# Substitutions in a minibinder against Mycoplasmopsis thioredoxin

Target, thioredoxin (TRX) from Mycoplasmopsis: MTKMFWRDAKSLYENPRNADSIFFILFVLENDLNSRLMKEIVSKVENYFNKYTIIKFIEIDAVESGLYQVPNTRFQVLETPTFCILKNNTVYNLGHNLYPKEILIDWLQEAIN

Starting binder, 89 residues: MTIEELEEFAEEIAEFIVEMDDVDYSDEDAMEKIADKASELLEEIPEVLEESGSDSSPAERKVLRQINSLEDMIEHLLGYIEKRLRRSQ

The two are predicted to dock like this:
């Protein structure tokens, strides 16, 4: 995953040049066990799609994003880990805590197709 | 339960999660077998959480939170398998 500041991630997924790209954004905190476990799961998902350059995997510090525990945001980062799949700057999937890699792979496959 | 017993249970769940990564999800028999084990764990986890109670130490509460988060993952898996098996009917 590419670790970046939230402002830079927003700049990428909001850019019309990237409208055909799929973004997998993982919001995490340091020293959070579940965040560490989910990063490992997502690493396996990223390996599964290593030939798909249209899928961008982004890691965001939840506090740095300004979204952590802020109600009524589009990404609902009320706890960590939280992930979002964006297609055409629209939330395609959103999940909290731990998900098996098989579910994430299936959702990304659906987003490609 | 002692902290050692809780840690052993958390390790058992973690081993199950490694096992589920190796399942062939195109094989209905394999999916059914892992779903059965997932269901057994989901029945056991509430009992373990109840036995630990409200008098838990900080170390015990940390392990209990870990168990609860792994429970969420197992619930997601079971929901996924049930949907897959329903589609194949």
């Amino acid at each position: 995953m590419t670790k970046m500041f939230w402002r830079d991630a927003k700049s990428l997924y909001e850019n019309p040049r990237n409208a055909d790209s799929i973004f997998f954004i993982l919001f995490v905190l340091e020293n959070d066990l579940n965040s560490r476990l989910m990063k490992e799961i997502v690493s396996k998902v990223e390996n599964y799609f290593n030939k798909y350059t249209i899928i961008k995997f982004i890691e965001i510090d939840a506090v740095e994003s300004g979204l952590y525990q802020v109600p009524n945001t589009r990404f609902q980062v009320l706890e960590t880990p939280t992930f979002c799949i964006l297609k055409n700057n629209t939330v395609y999937n959103l999940g909290h805590n731990l998900y098996p890699k098989e579910i994430l792979i299936d959702w990304l496959q659906e987003a490609i197709n | 339960m002692t902290i050692e017993e809780l840690e052993e249970f958390a390790e058992e769940i973690a081993e199950f999660i490694v096992e589920m990564d190796d399942v062939d999800y195109s094989d209905e028999d394999a999916m059914e077998k892992i779903a059965d084990k997932a269901s057994e764990l989901l029945e056991e986890i509430p009992e373990v959480l109840e036995e630990s109670g409200s008098d838990s130490s900080p170390a015990e509460r940390k392990v209990l939170r870990q168990i609860n988060s792994l429970e969420d993952m197992i619930e997601h898996l079971l929901g996924y398998i049930e949907k897959r098996l329903r589609r194949s009917q």

The site centred on a nonpolar target loop, L98, Y99 and P100, beside the helical L33, L37 and I41. Around them lay the target's polar D32, N34 and N97 and its charged K44, K101 and E102. Binder helix 3 ran along the loop, while helix 1 reached the two lysines. Below, residues belong to the binder unless assigned to the target.

All structures were computed, and the effect of each substitution was inferred from those models rather than measured. Each variant was compared with the parent sequence, the best design up to that point.

## D21E and M73K

The D21E/M73K variant was predicted to bind far less tightly than the parent sequence. It could not be placed reliably on the target. D21 had formed salt bridges with target K44 and K101, and M73 had nestled against target I41, L98, Y99 and P100. Burying a lysine there was plausibly costly, although the two substitutions were not separated.

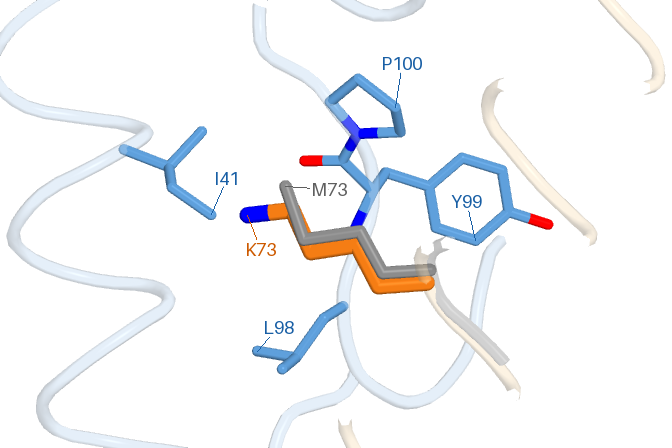
M73K is overlaid on the parent pose near target I41, L98, Y99 and P100, with the old side chain gray, the new one orange and target residues blue. Each close-up shows one of several predicted models, with close polar atoms joined by dashes; the text follows the consensus of the predictions, so the two can differ.

## D21N

What D21N produced was essentially unaltered predicted binding. Asparagine gave up both salt bridges but still touched target K101, and V18 gained contact with target E40. Removing a negative charge near target E102 may have offset the loss. The parent sequence kept D21.

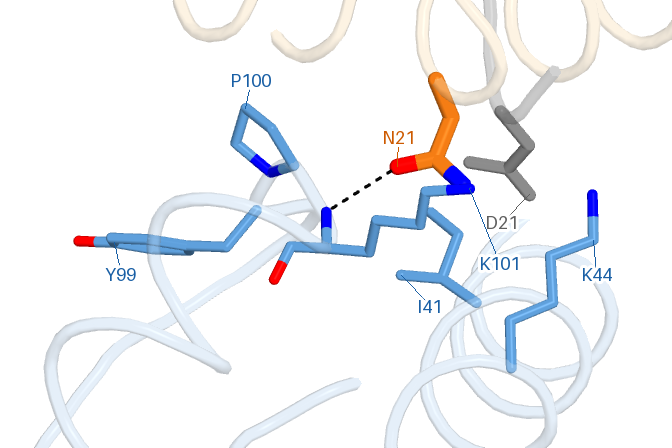
D21N is shown in the variant's pose near target K44, P100 and K101.

## D21R and L77M

With D21R and L77M, predicted affinity was greatly diminished. No dependable pose emerged. Arginine may have been repelled by target K44 and K101, but replacing L77, which had rested on target P100, could also have contributed.

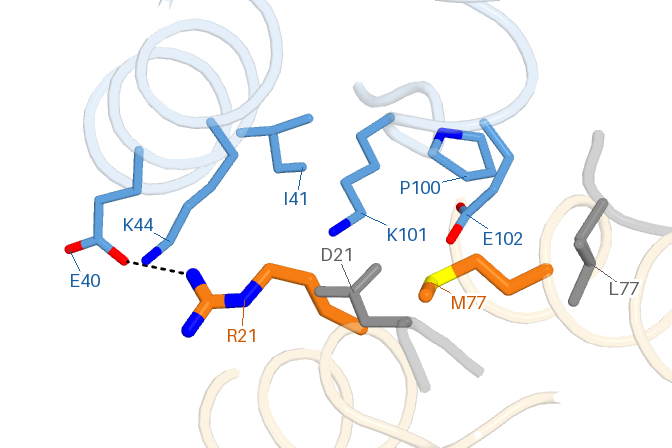
D21R and L77M are shown with target K44, P100, K101 and E102.

## M73L

Under M73L, the modelled interface became stronger. Leucine lost methionine's contact with target I41 but kept target L98, Y99 and P100. Elsewhere, Y25 gained a hydrogen bond to target E102, and H76 settled against target P100. The shorter, less flexible side chain perhaps seated the helix better on the loop. M73L entered the parent sequence.

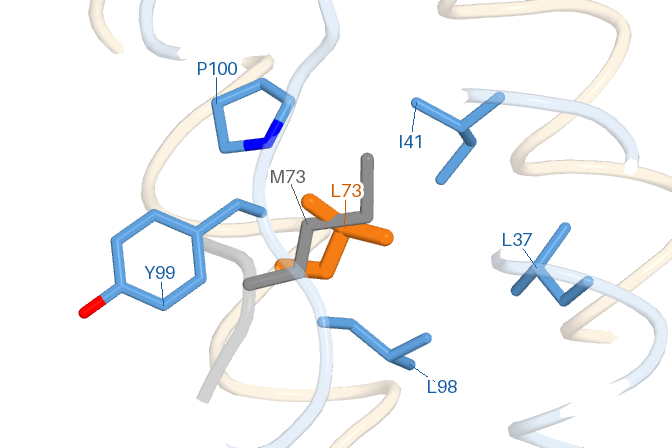
M73L is shown with target I41, L98, Y99 and P100.

## V23S

Following V23S, the complex was predicted to be much less stable. Neither residue at this loop position made a lasting target contact, although the hydrogen bond from Y25 to target E102 disappeared. Valine may have supported the binder's own loop, but the contacts did not explain so large a loss.

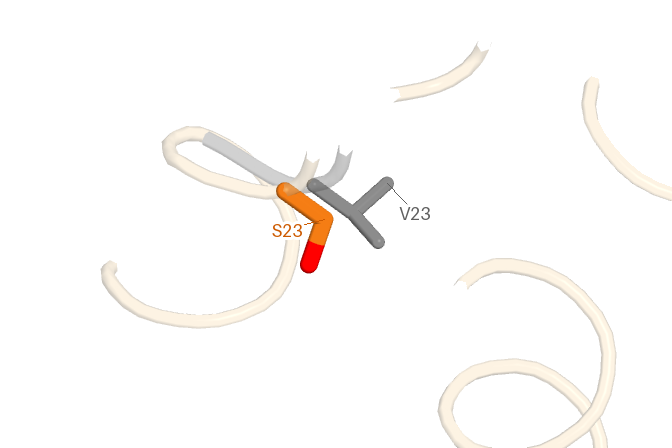
V23S is shown with no target residue near enough to draw.

## L70V and L73E

Carrying L70V and L73E, the design was expected to be a far weaker binder. Its placement became uncertain. Both leucines had touched target L98, and L73 also covered target Y99 and P100. Shortening one and charging the other probably undermined this nonpolar patch.

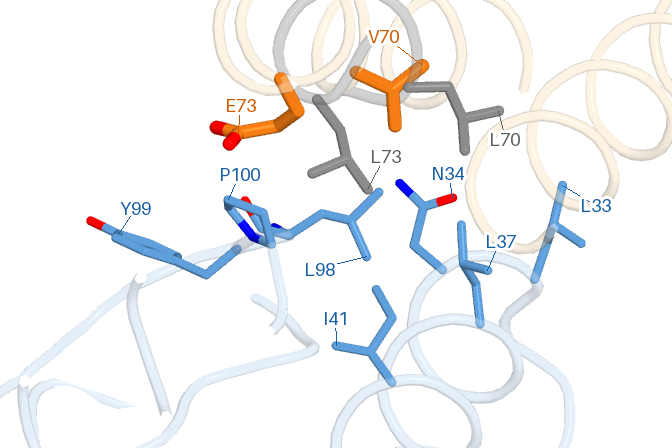
L70V and L73E are overlaid on the parent pose near target L37, L98, Y99 and P100.

## Q66N and S69A

The Q66N/S69A variant was predicted to bind much less tightly than the parent sequence. The model settled on no convincing arrangement. In the parent, Q66 had hydrogen-bonded to target D32 and N34, and S69 had lain against target N97. Either shortening the amide side chain or removing the hydroxyl could have disturbed this polar edge.

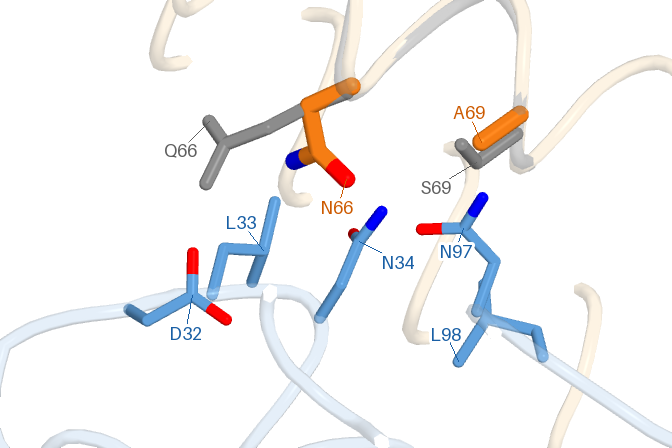
Q66N and S69A are overlaid on the parent pose near target D32, N34 and N97.

## Q66N and L77E

What Q66N and L77E produced was far tighter predicted binding. N66 hydrogen-bonded to target D32, N34 and N97, extending the network glutamine had made. K62 gained a salt bridge with target D32 and a hydrogen bond to the backbone of target T80, while E11 lost its salt bridge with target R36.

E77 abandoned leucine's contact with target P100 and lay near the like-charged target E102, so its contacts suggested no benefit. The richer polar network offered a plausible explanation, but Q66N had fared poorly alongside S69A, and neither substitution could be credited alone. Both Q66N and L77E entered the parent sequence.

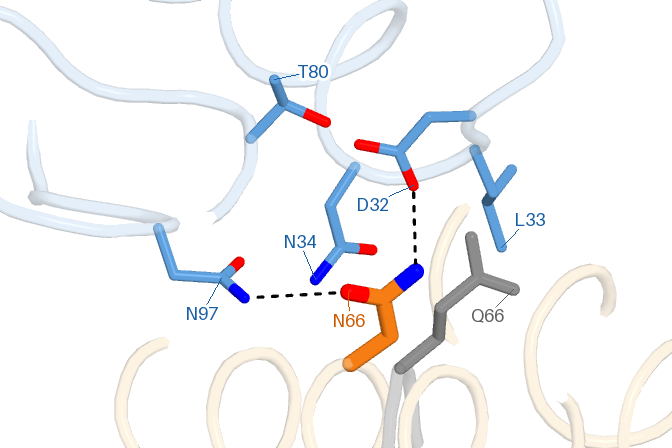
Q66N is shown with target D32, N34, T80 and N97.

## L73Q and H76F

With L73Q and H76F, computed affinity fell steeply. No trustworthy pose remained. L73 had covered target L98 and P100, while H76 had met target P100 and E102. A polar amide probably suited the nonpolar loop poorly, though phenylalanine may also have been unwelcome beside the glutamate.

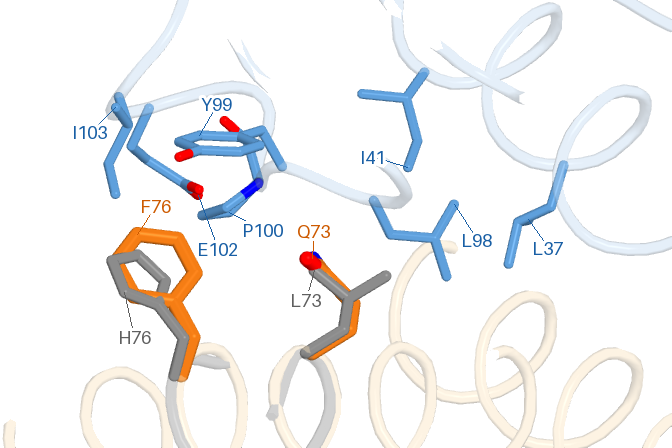
L73Q and H76F are overlaid on the parent pose near target L98, P100 and E102.

## H76Y

Under H76Y, the modelled interface became neither appreciably stronger nor weaker. Tyrosine retained target P100 and E102 and reached target I103. S69 gained a hydrogen bond to the backbone of target L98, but Y80 lost contact with target E102. These changes apparently balanced, and the parent sequence kept H76.

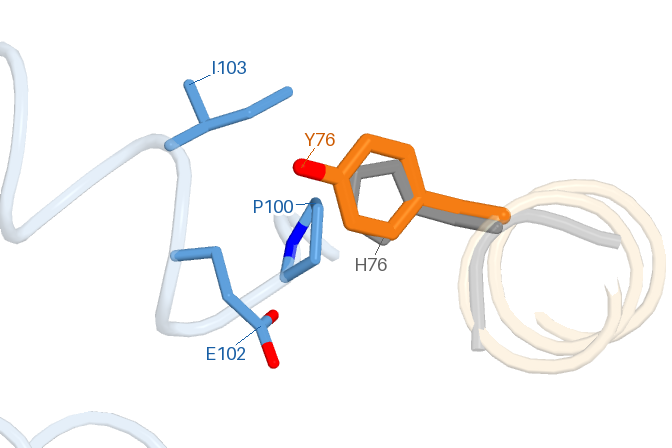
H76Y is shown with target P100, E102 and I103.

## N66V and L70N

Following N66V and L70N, the predicted complex was far less stable. The binder adopted a different pose, in which neither residue consistently touched the target. Valine could not supply the side-chain hydrogen bonds of N66, and asparagine was a polar replacement for the leucine against target L98. Either mismatch could have displaced the helix.

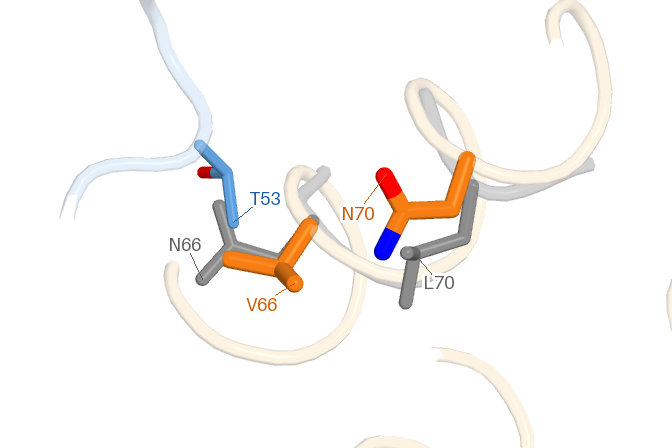
N66V and L70N are shown in the variant's pose with target T53.

## D21Q and L70F

Carrying D21Q and L70F, the design was expected to bind much more weakly. Phenylalanine reached target L33 and L37 as well as L98, and some contacts formed elsewhere. However, the hydrogen bonds from K62 to target T80 and from N66 to target D32 disappeared, and Q21 lacked aspartate's salt bridges. Since D21N had been tolerated in an earlier parent, the bulky ring shifting helix 3 seemed the likelier cause.

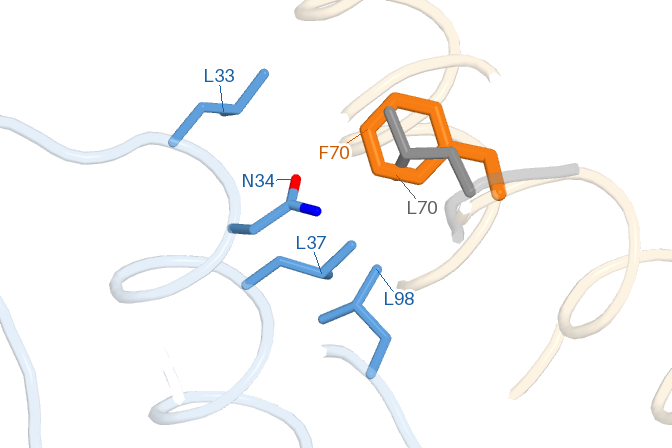
L70F is shown with target L33, N34, L37 and L98.

## K62N

The K62N variant was predicted to bind less tightly than the parent sequence. Lysine had paired with target D32 and hydrogen-bonded to the backbone of target T80, whereas asparagine only grazed that aspartate. This single substitution suggested that lysine's reach and positive charge were useful here.

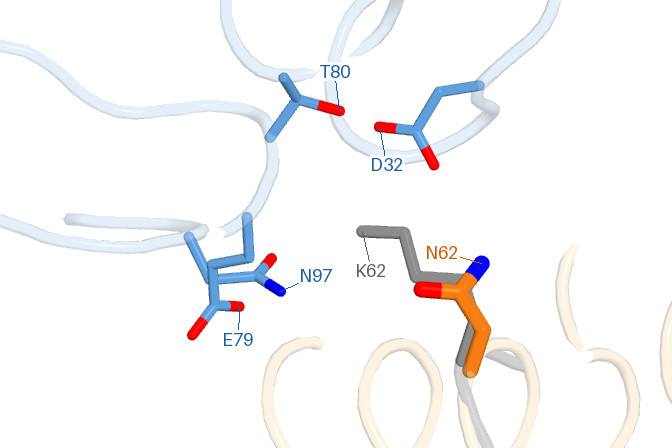
K62N is shown with target D32, E79 and T80.

## S69T and L70M

What S69T and L70M produced was much weaker modelled binding. T69 still touched target N97 but lacked serine's hydrogen bond to it, and M70 met target L37, leaving neither position on target L98. Although helix 1 gained some contacts, the links from D21, K62 and N66 to target K44, T80 and D32, respectively, were lost. The altered side chains may have shifted the binder's seating.

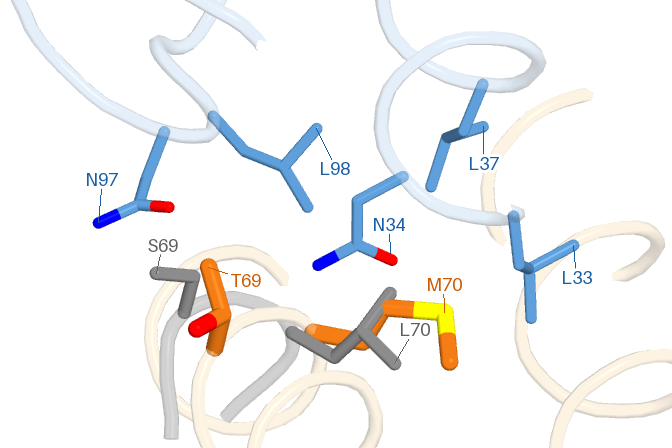
S69T and L70M are shown with target L37, N97 and L98.

## K62F and E77Y

With K62F and E77Y, predicted affinity was sharply reduced. F62 lay against target D32 but could not form a salt bridge. Y77 restored a contact with target P100, yet N66 and S69 both lost their hydrogen bonds to target N97. The aromatic packing apparently did not repay the damage to the polar network.

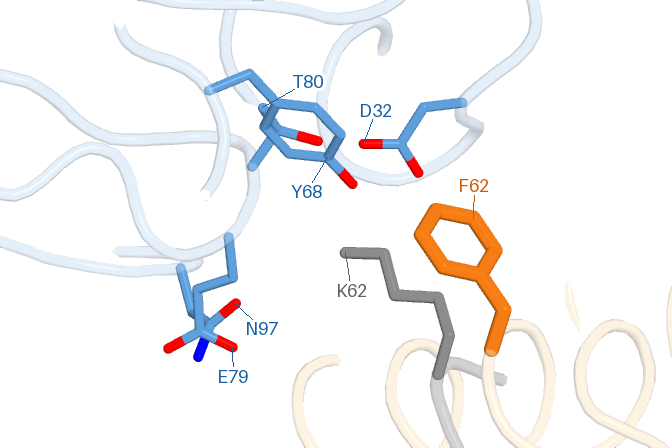
K62F is shown with target D32, E79, T80 and N97.

## D21Y and L70R

Under D21Y and L70R, the computed interface became far weaker. The binder had no well-defined position. Tyrosine removed the charge facing target K44 and K101, while arginine put a long, charged side chain where leucine had met target L98. Either could have contributed.

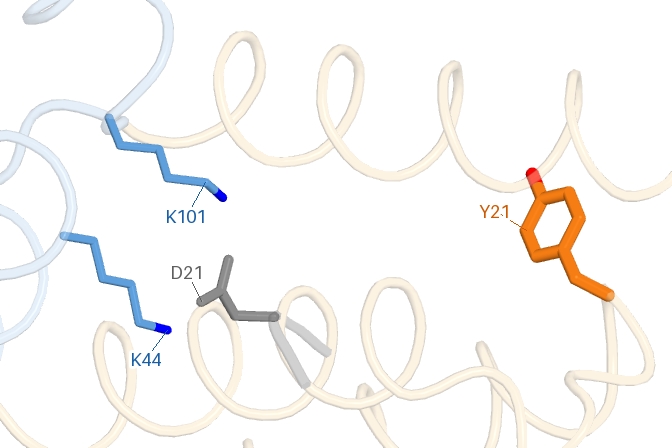
D21Y is overlaid on the parent pose near target K44 and K101.

## L70V

Following L70V, the complex was predicted to be much less stable. No reliable pose was found, even though the side chain remained nonpolar. Valine is shorter than leucine and less favorable in helices, so it may have fallen short of target L98 or unsettled helix 3.

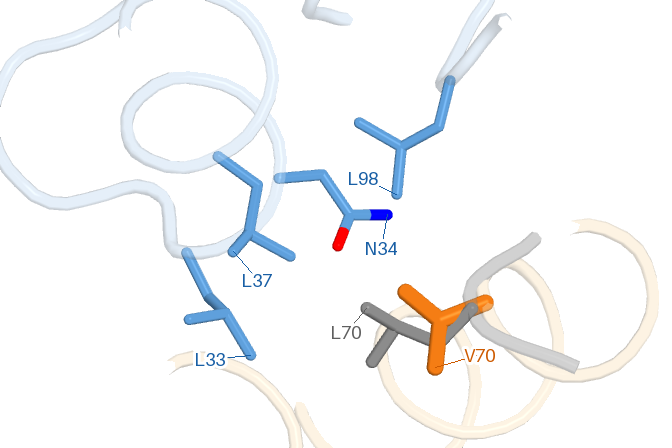
L70V is shown with target L33, N34, L37 and L98.

## M73L, Q66N and L77E together

The best design carried these three substitutions. Its interface was modelled with confidence, and it was predicted to bind far more tightly than the starting binder.

Final sequence: MTIEELEEFAEEIAEFIVEMDDVDYSDEDAMEKIADKASELLEEIPEVLEESGSDSSPAERKVLRNINSLEDLIEHELGYIEKRLRRSQ

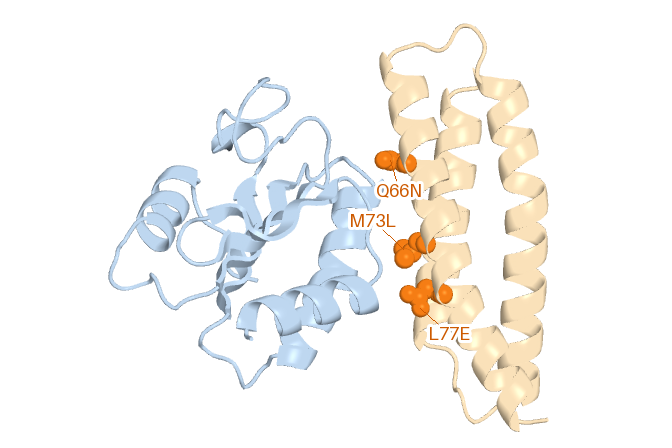
The final complex is shown with the target pale blue, the binder pale orange and the M73L, Q66N and L77E side chains as orange spheres.

The predictions favored a helix with a closely fitted nonpolar centre: leucines at binder positions 70 and 73, lying against target L98 and P100. Leucine outperformed methionine at 73, and every variant that replaced L70 fared much worse, although only valine was tested alone. Beside this centre, they favored a polar network, with a long, positive K62 reaching target D32 and T80, a short amide at 66 linking target D32, N34 and N97, and a small hydroxyl at 69 meeting target N97.

The periphery appeared more tolerant, accepting asparagine at binder position 21 and tyrosine at 76, while E77 was supported only in combination with N66. The models argued against shortening K62, resizing L70 or replacing the loop residue V23 with serine. On the evidence of paired substitutions, they also disfavored polar or charged side chains at 70 and 73 and nonpolar ones at 62, 66 and 69.